# Mutations in a nanobody designed against SpoIIID

The target was SpoIIID, a transcriptional regulator of sporulation from Clostridium, and the binder was a 120-residue nanobody.

Target sequence: MKSKLIEKNKRILKEAQFMVDGKHTLRTTARHFNVSKSAVHLDVTKDLKKLNYPLYLEVQKVIAFNKSQRAKRAGLGMKKRKENSNVEK

Starting nanobody: EVQLVESGGGLVQAGGSLRLSCAASGFTIENKLIYWYRQAPGKEREWVAAITILDWTHYADSVKGRFTISRDNSKNTVYLQMNSLKPEDTAVYYCNVQDIADLRNVIDYWGQGTQVTVSS

The predicted pose of the binder on its target:
């Protein structure tokens, strides 16, 4: 029991470092570690605070960065579709 | 009996070095989260350094590049190597060991502290 909990906590640290090293999304991280996206989210928000507070802060910056990049891509995608539609007309 | 005993503090001139030790008995430091804190007179206790259960290290900005935390599991002892010491580093230094295997019931231990005094 205790050794399984320790191994889970070590995985959480590795998830967090993977996110920081490559600015990876929760989804990419979940695929890499073969766990659910919601599990990764809980790991790096709730549990990581207790395991490594400095790393928790860095991961929160990565999450915020990725959210802003999604907003940019969504806006660019909509802009590109408008431009393609105008061209075809 | 569970104990953490810090040692290695003392009086040192600015620019000098000290190595603090934190010896644990009654439990092992392997797979534990370990911190050094310090508290100067009239100030709040502040975090200085951390070493994770994977031996990854983190430092407060004020000590980066000058301080190094390490762990020796065979001696059940944690170290803080302090180089290029400044008068601002004057404080009582505490080690803190946390058993974070069960995050719903974190068990932590504190040492009594060791005085570091840096003269200009």
């Amino acid at each position: 029991m205790k050794s399984k909990l320790i191994e889970k906590n070590k995985r959480i640290l590795k998830e967090a470092q993977f996110m920081v090293d490559g600015k990876h999304t929760l989804r990419t991280t979940a695929r890499h570690f073969n766990v659910s996206k919601s599990a990764v989210h809980l790991d790096v928000t709730k549990d990581l605070k207790k395991l490594n507070y400095p790393l928790y802060l860095e991961v929160q910056k990565v999450i915020a960065f990725n959210k802003s990049q999604r907003a940019k891509r969504a806006g660019l995608g909509m802009k590109k579709r408008k431009e393609n539609s105008n061209v075809e007309k | 009996e569970v104990q953490l005993v810090e040692s290695g503090g003392g009086l040192v001139q600015a620019g000098g070095s000290l190595r603090l030790s934190c010896a644990a008995s009654g439990f092992t430091i392997e797979n534990k989260l370990i911190y050094w804190y310090r508290q100067a007179p009239g100030k709040e206790r502040e975090w200085v350094a951390a070493i994770t259960i994977l031996d990854w290290t983190h430092y407060a900005d004020s000590v980066k590049g000058r301080f190094t935390i390490s762990r020796d599991n065979s001696k059940n002892t944690v170290y803080l190597q302090m180089n290029s010491l400044k008068p601002e580093d004057t404080a009582v230094y505490y080690c803190n060991v946390q058993d974070i295997a069960d995050l719903r019931n974190v068990i932590d231990y504190w040492g009594q502290g060791t005085q570091v005094t840096v003269s200009s």

The site was mostly helical, combining hydrophobic residues (I6, L13, L51, P54) with polar ones (N9, Q17, D47, the loop residue N52) and lysines (K2, K10, K14, K50). All structures and changes in binding described here were computed, not measured. Nanobody numbering is sequential along the chain. Every mutation was in the nanobody, and each trial was built on and compared with the incumbent, the best design up to that point.

## Trial 1: L54I

The predicted effect of L54I on binding was negative. In CDR2, L54 had rested against target K10, L13 and K14. Isoleucine is equally hydrophobic but branches nearer the backbone. The variant could not be placed reliably, so contacts offered no explanation.

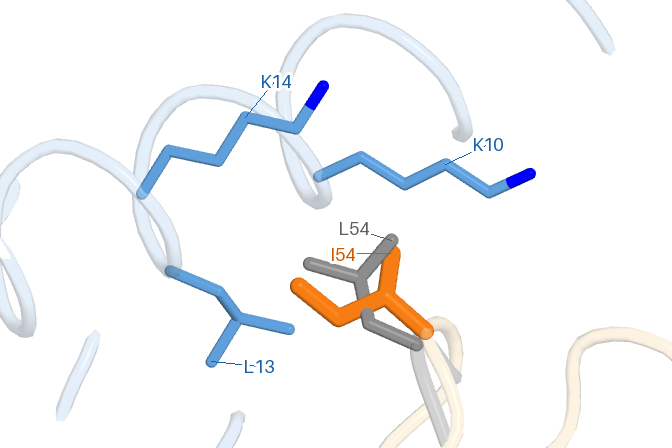
L54I near target K10, L13 and K14, with the old side chain gray, the new one orange and target residues blue. Dashes in these pictures mark polar contacts in a single prediction; the description keeps to bonds found in a majority of the models.

## Trial 2: L54I + L103I

With L54I + L103I, the nanobody was predicted to bind far less readily. In CDR3, L103 had touched target N9, D47, K50 and L51, with a backbone hydrogen bond to K50. No dependable model of the complex emerged to show what either isoleucine did.

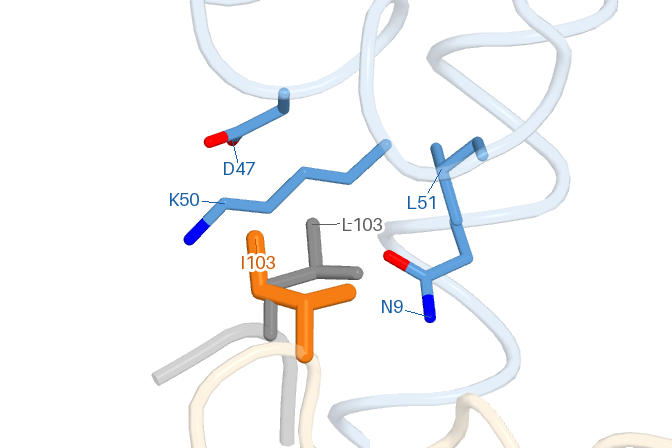
L103I with target N9, D47, K50 and L51.

## Trial 3: L103I

Predicted binding worsened with L103I alone. The binding geometry was again uncertain. Since the two residues are isomers, the spot beside target K50 and L51 appeared sensitive to shape as well as hydrophobicity.

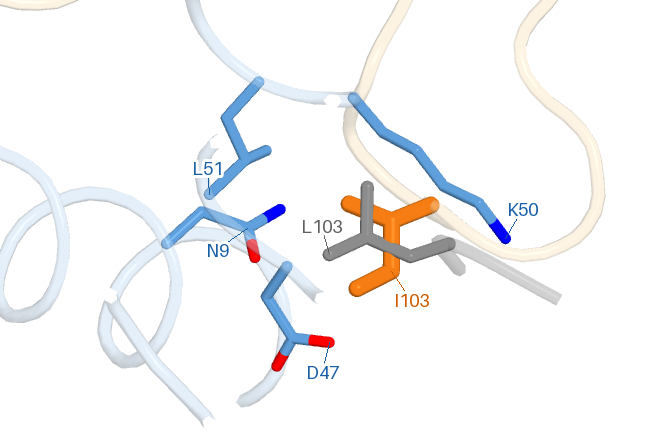
L103I beside target N9, D47, K50 and L51.

## Trial 4: W56Y

W56Y had a negative effect on computed binding. The CDR2 tryptophan had covered target L13, K14 and Q17, whereas tyrosine reached only Q17. The smaller ring probably buried less of the helix surface. The starting design remained the incumbent.

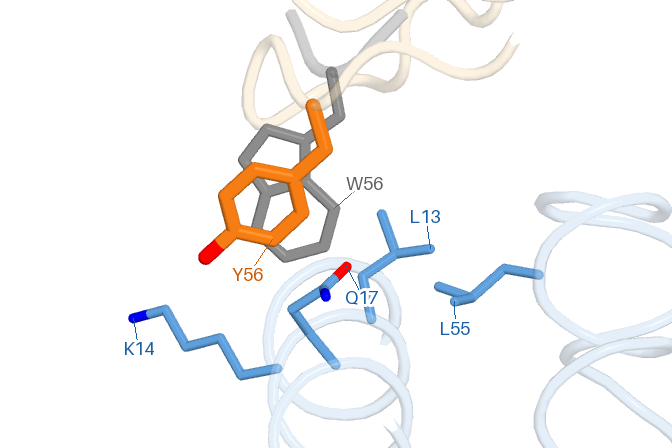
W56Y with target L13, K14, Q17 and L55.

## Trial 5: T52D + L54I

Carrying T52D + L54I, the nanobody was expected to bind far more readily, and it became the incumbent. T52 in CDR2 had simply touched target N52. Aspartate kept that contact, added a hydrogen bond to N52 and reached L13, while I54 retained target K10 and L13 but lost K14.

A carboxylate is a good acceptor for an asparagine amide, so the new bond was a plausible source of the gain. However, T52D was never tested alone, and the two mutations may have cooperated.

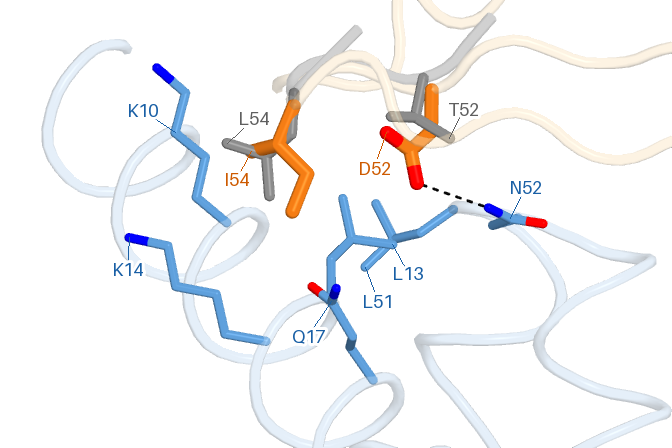
T52D + L54I with target K10, L13, K14, Q17, L51 and N52.

## Trial 6: Y35N + I100K

Modelled binding worsened greatly with Y35N + I100K. Y35 in CDR1 had hydrogen-bonded to the backbone of target Y53, and the shorter asparagine made no lasting contact. In CDR3, K100 kept the backbone bond to target N9 but traded packing against L51 for a hydrogen bond to the K50 backbone.

Nanobody L33, W47 and D52 also lost their packing against target L51, P54 and N52, respectively. The disruption could not be assigned to either mutation alone.

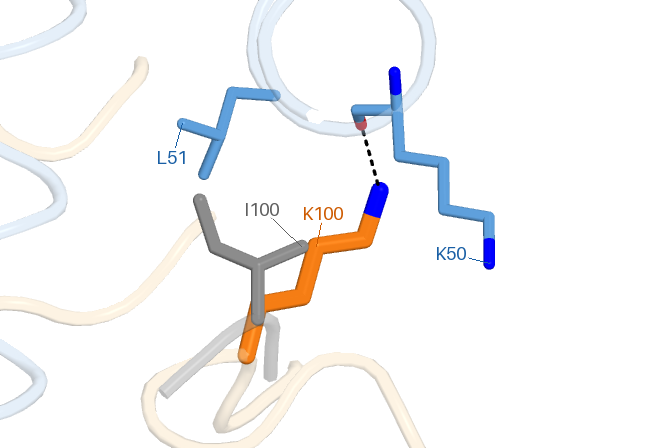
I100K with target K50 and L51.

## Trial 7: I53A

The computed effect of I53A was negative. I53 in CDR2 had nestled against target N9, K10 and L13, while alanine only grazed the last two. A methyl group was probably too small to fill this space.

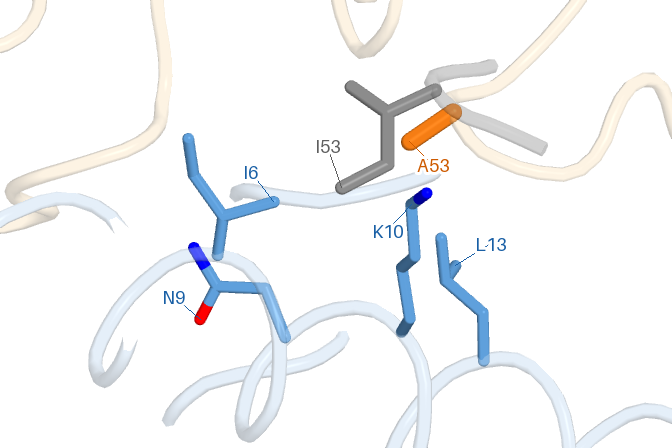
I53A with target I6, N9, K10 and L13.

## Trial 8: I53V + I100V

With I53V + I100V, the nanobody was predicted to bind less readily. V53 kept only a faint contact with target L13. V100 preserved both the backbone bond to target N9 and the L51 contact, and nanobody Y35 gained contact with target P54. Lost packing at position 53 was the likelier cause, as with alanine, though it was not isolated.

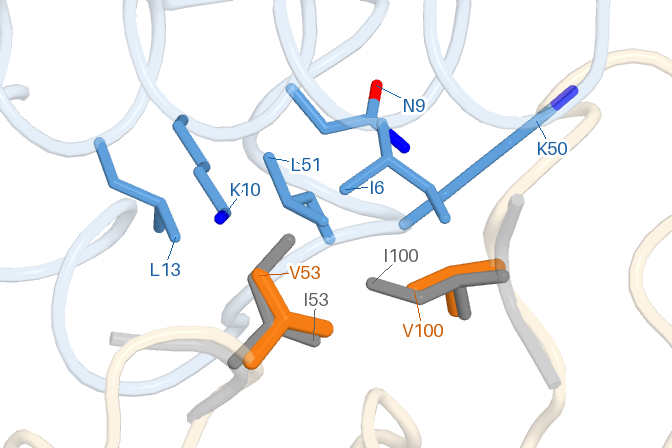
I53V + I100V with target I6, N9, K10, L13, K50 and L51.

## Trial 9: I53L + L103I

Predicted binding fell sharply with I53L + L103I. Both mutations reshaped hydrophobic contacts, one at target N9, K10 and L13 and the other at D47, K50 and L51. The variant had no trustworthy placement. L103I had been unfavorable in the starting design, and the share due to I53L remained unknown.

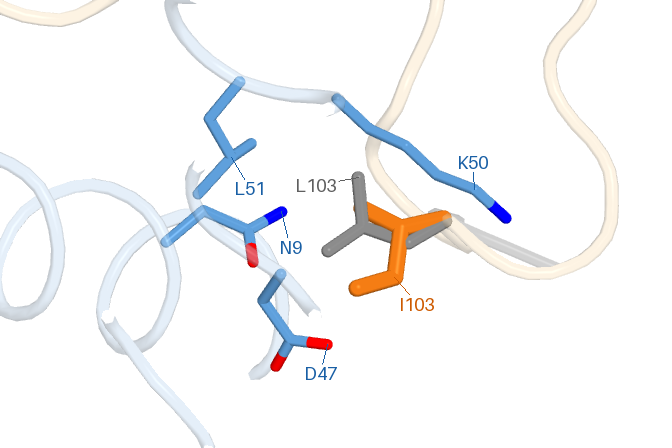
L103I near target N9, D47, K50 and L51.

## Trial 10: I100T

The predicted effect of I100T was positive, and the mutation joined T52D + L54I in the incumbent. Threonine kept the backbone hydrogen bond to target N9 but gave up isoleucine's contact with L51. No new interaction at this position explained the gain, although a small polar side chain may have been easier to accommodate.

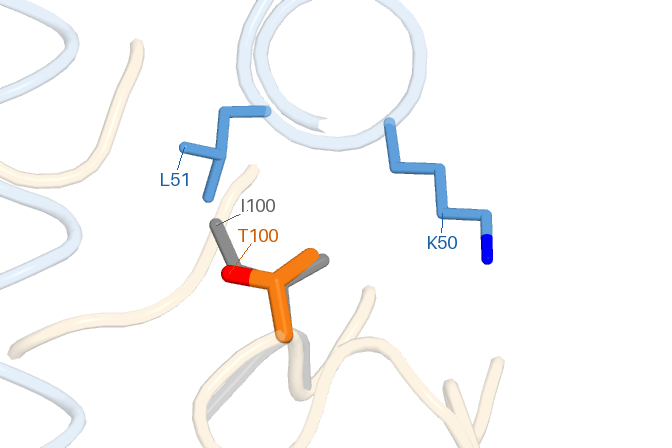
I100T with target K50 and L51.

## Trial 11: I54L + D99E

With I54L + D99E, the nanobody was expected to bind about as before, and the incumbent stayed. Leucine recovered target K14 alongside K10 and L13. In CDR3, D99 had only brushed target K2, whereas the longer glutamate formed a salt bridge with it. The added contacts brought no net benefit, perhaps because flexible lysines are costly to hold in place.

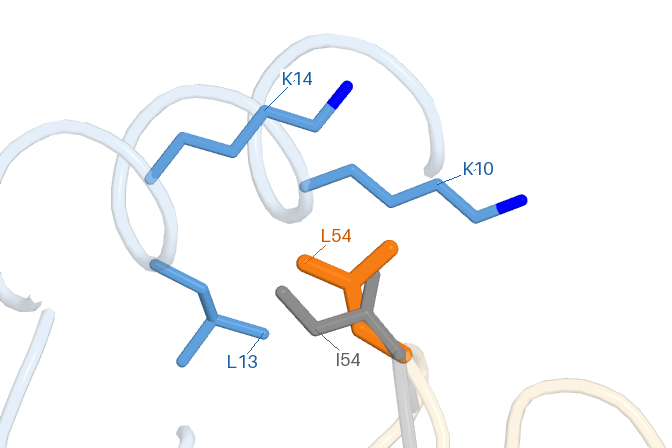
I54L with target K10, L13 and K14.

## Trial 12: Y35H + L103Y

Computed binding worsened greatly with Y35H + L103Y. Histidine did not maintain the bond from Y35 to the target Y53 backbone. Y103 lay against target K46, D47 and K50, losing N9, L51 and the backbone bond to K50. Nanobody L33 also lost target L51, and A101 lost I6. A shorter residue at 35, a bulkier one at 103, or both could have been responsible.

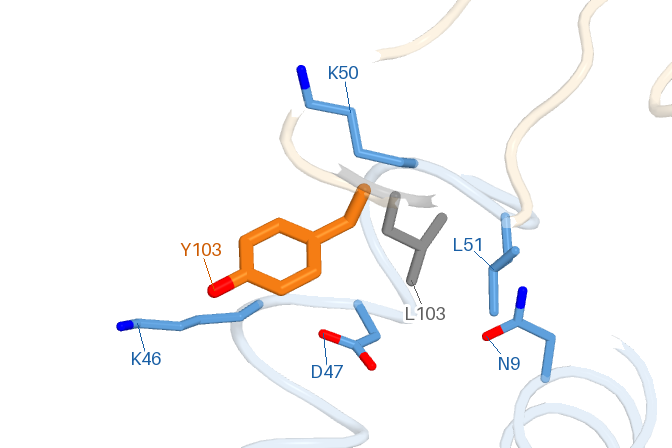
L103Y with target N9, K46, D47, K50 and L51.

## Trial 13: Q98R + L103T

The modelled effect of Q98R + L103T was roughly neutral, and neither was kept. Q98 in CDR3 had grazed target K50, and arginine found no stable partner. T103 lost target N9 but retained D47, K50, L51 and the backbone bond, adding a hydrogen bond to D47. Nanobody V106 gained contact with target K50, while A101 lost I6.

The new bond may have offset the reduced packing. Threonine branches as isoleucine does, so branching alone was unlikely to explain the L103I results.

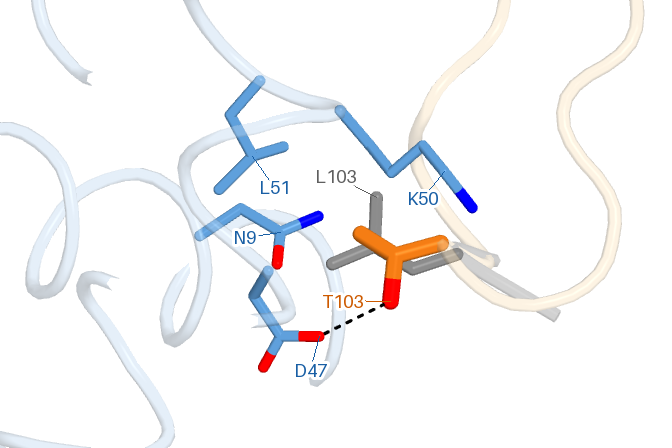
L103T with target N9, D47, K50 and L51.

## Trial 14: V106I

Bearing V106I, the nanobody was predicted to bind much as before, and the mutation was dropped. The larger CDR3 side chain turned a marginal contact with target K50 into firmer packing, but nanobody L103 lost target N9. The two changes may have cancelled out.

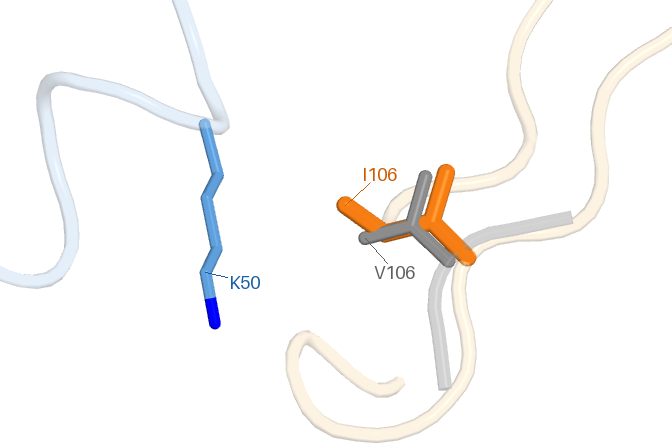
V106I with target K50.

## Trial 15: N31Y

Predicted binding worsened with N31Y. N31 in CDR1 had touched target I6 and hydrogen-bonded to K10. Tyrosine lay against both but lacked the bond, and nanobody A101 lost its contact with I6. A compact acceptor apparently suited the lysine better than a large ring.

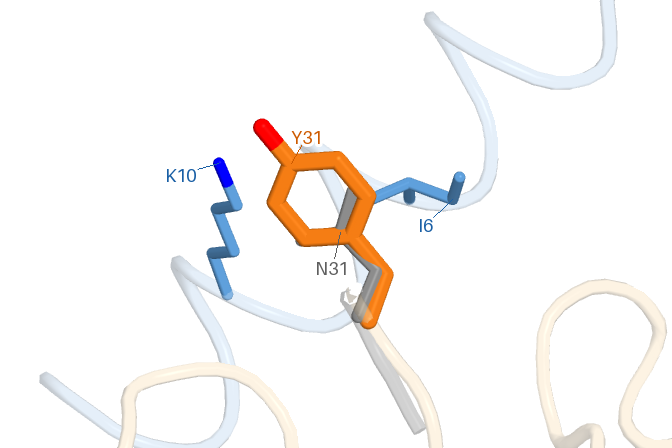
N31Y with target I6 and K10.

## Trial 16: D52L + W56G

The computed effect of D52L + W56G was strongly negative. Leucine could not supply the hydrogen bond from D52 to target N52, and glycine removed the ring that had rested on Q17. Either loss might have mattered, but the complex was too uncertain to interpret.

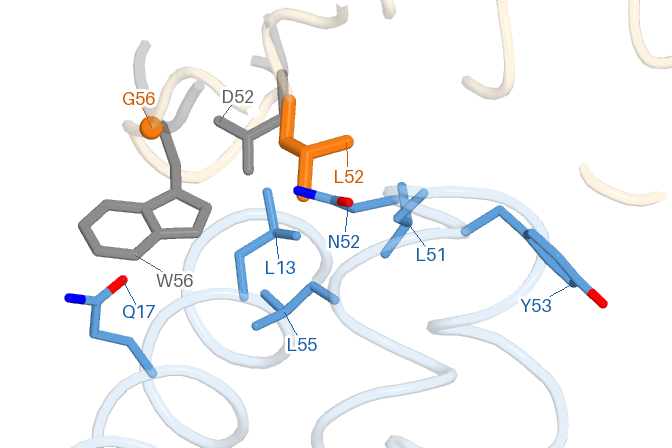
D52L + W56G, laid onto the earlier design's pose, with target L13, Q17, L51, N52, Y53 and L55.

## Trial 17: L103E

With L103E, the nanobody was expected to bind far less readily. Glutamate abandoned all of leucine's partners, including the backbone bond to target K50, and touched L5 instead. Nanobody N31 lost its bond to target K10, and A101 lost both its I6 contact and its backbone bond to N9. Repulsion from target D47 and the cost of burying a charge were plausible causes.

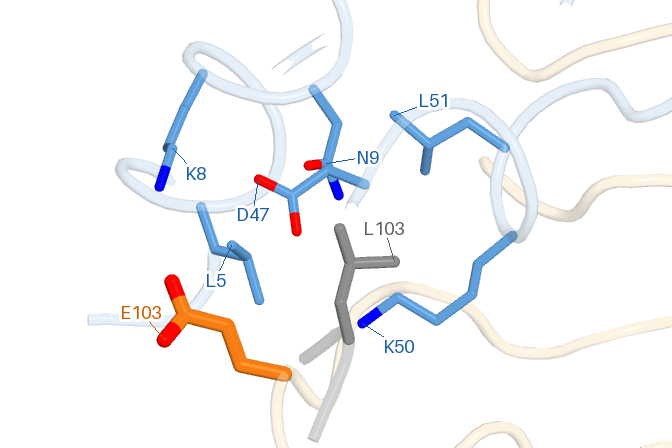
L103E with target L5, K8, N9, D47, K50 and L51.

## Final design

The best design carried T52D + L54I + I100T. It had a confidently modelled interface and far better predicted binding than the start.

Final sequence: EVQLVESGGGLVQAGGSLRLSCAASGFTIENKLIYWYRQAPGKEREWVAAIDIIDWTHYADSVKGRFTISRDNSKNTVYLQMNSLKPEDTAVYYCNVQDTADLRNVIDYWGQGTQVTVSS

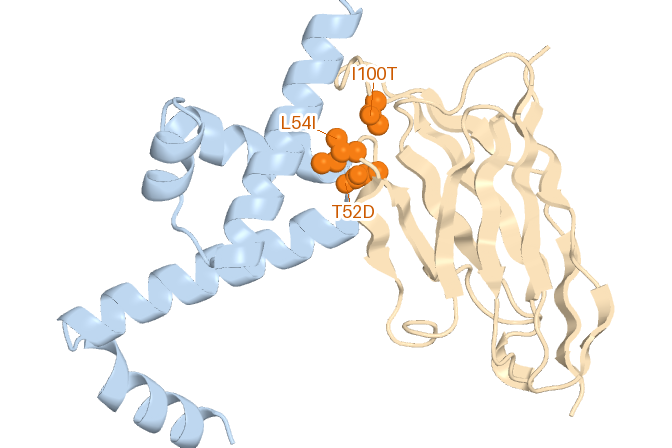
The final complex, with the target pale blue, the nanobody pale orange and side chains that differ from the start as orange spheres.

## What the target wants from a binder

The predictions favored hydrophobic coverage of target K10 and L13 by CDR2: a full-sized isoleucine at 53 and, alongside D52, isoleucine or probably leucine at 54. Tryptophan was preferred at 56, beside target Q17. Polar contacts came from nanobody D52 and H58 to target N52, N31 to K10, and Y35 to the Y53 backbone. Nanobody L33 and framework W47, never varied, covered target L51 and P54.

In CDR3, the predictions favored small, polar threonine at 100, with backbone bonds from T100 and A101 to target N9. Leucine suited position 103, against target D47, K50 and L51, and threonine was tolerated there in combination with Q98R.

The models argued against shrinking positions 53 or 56, placing tyrosine at 31, or putting isoleucine or glutamate at 103. Replacements of Y35 or D52, and Y103 or K100, also fared poorly, though only in paired mutations. Extra contacts with target K2, K14 or K50 brought no clear predicted gain.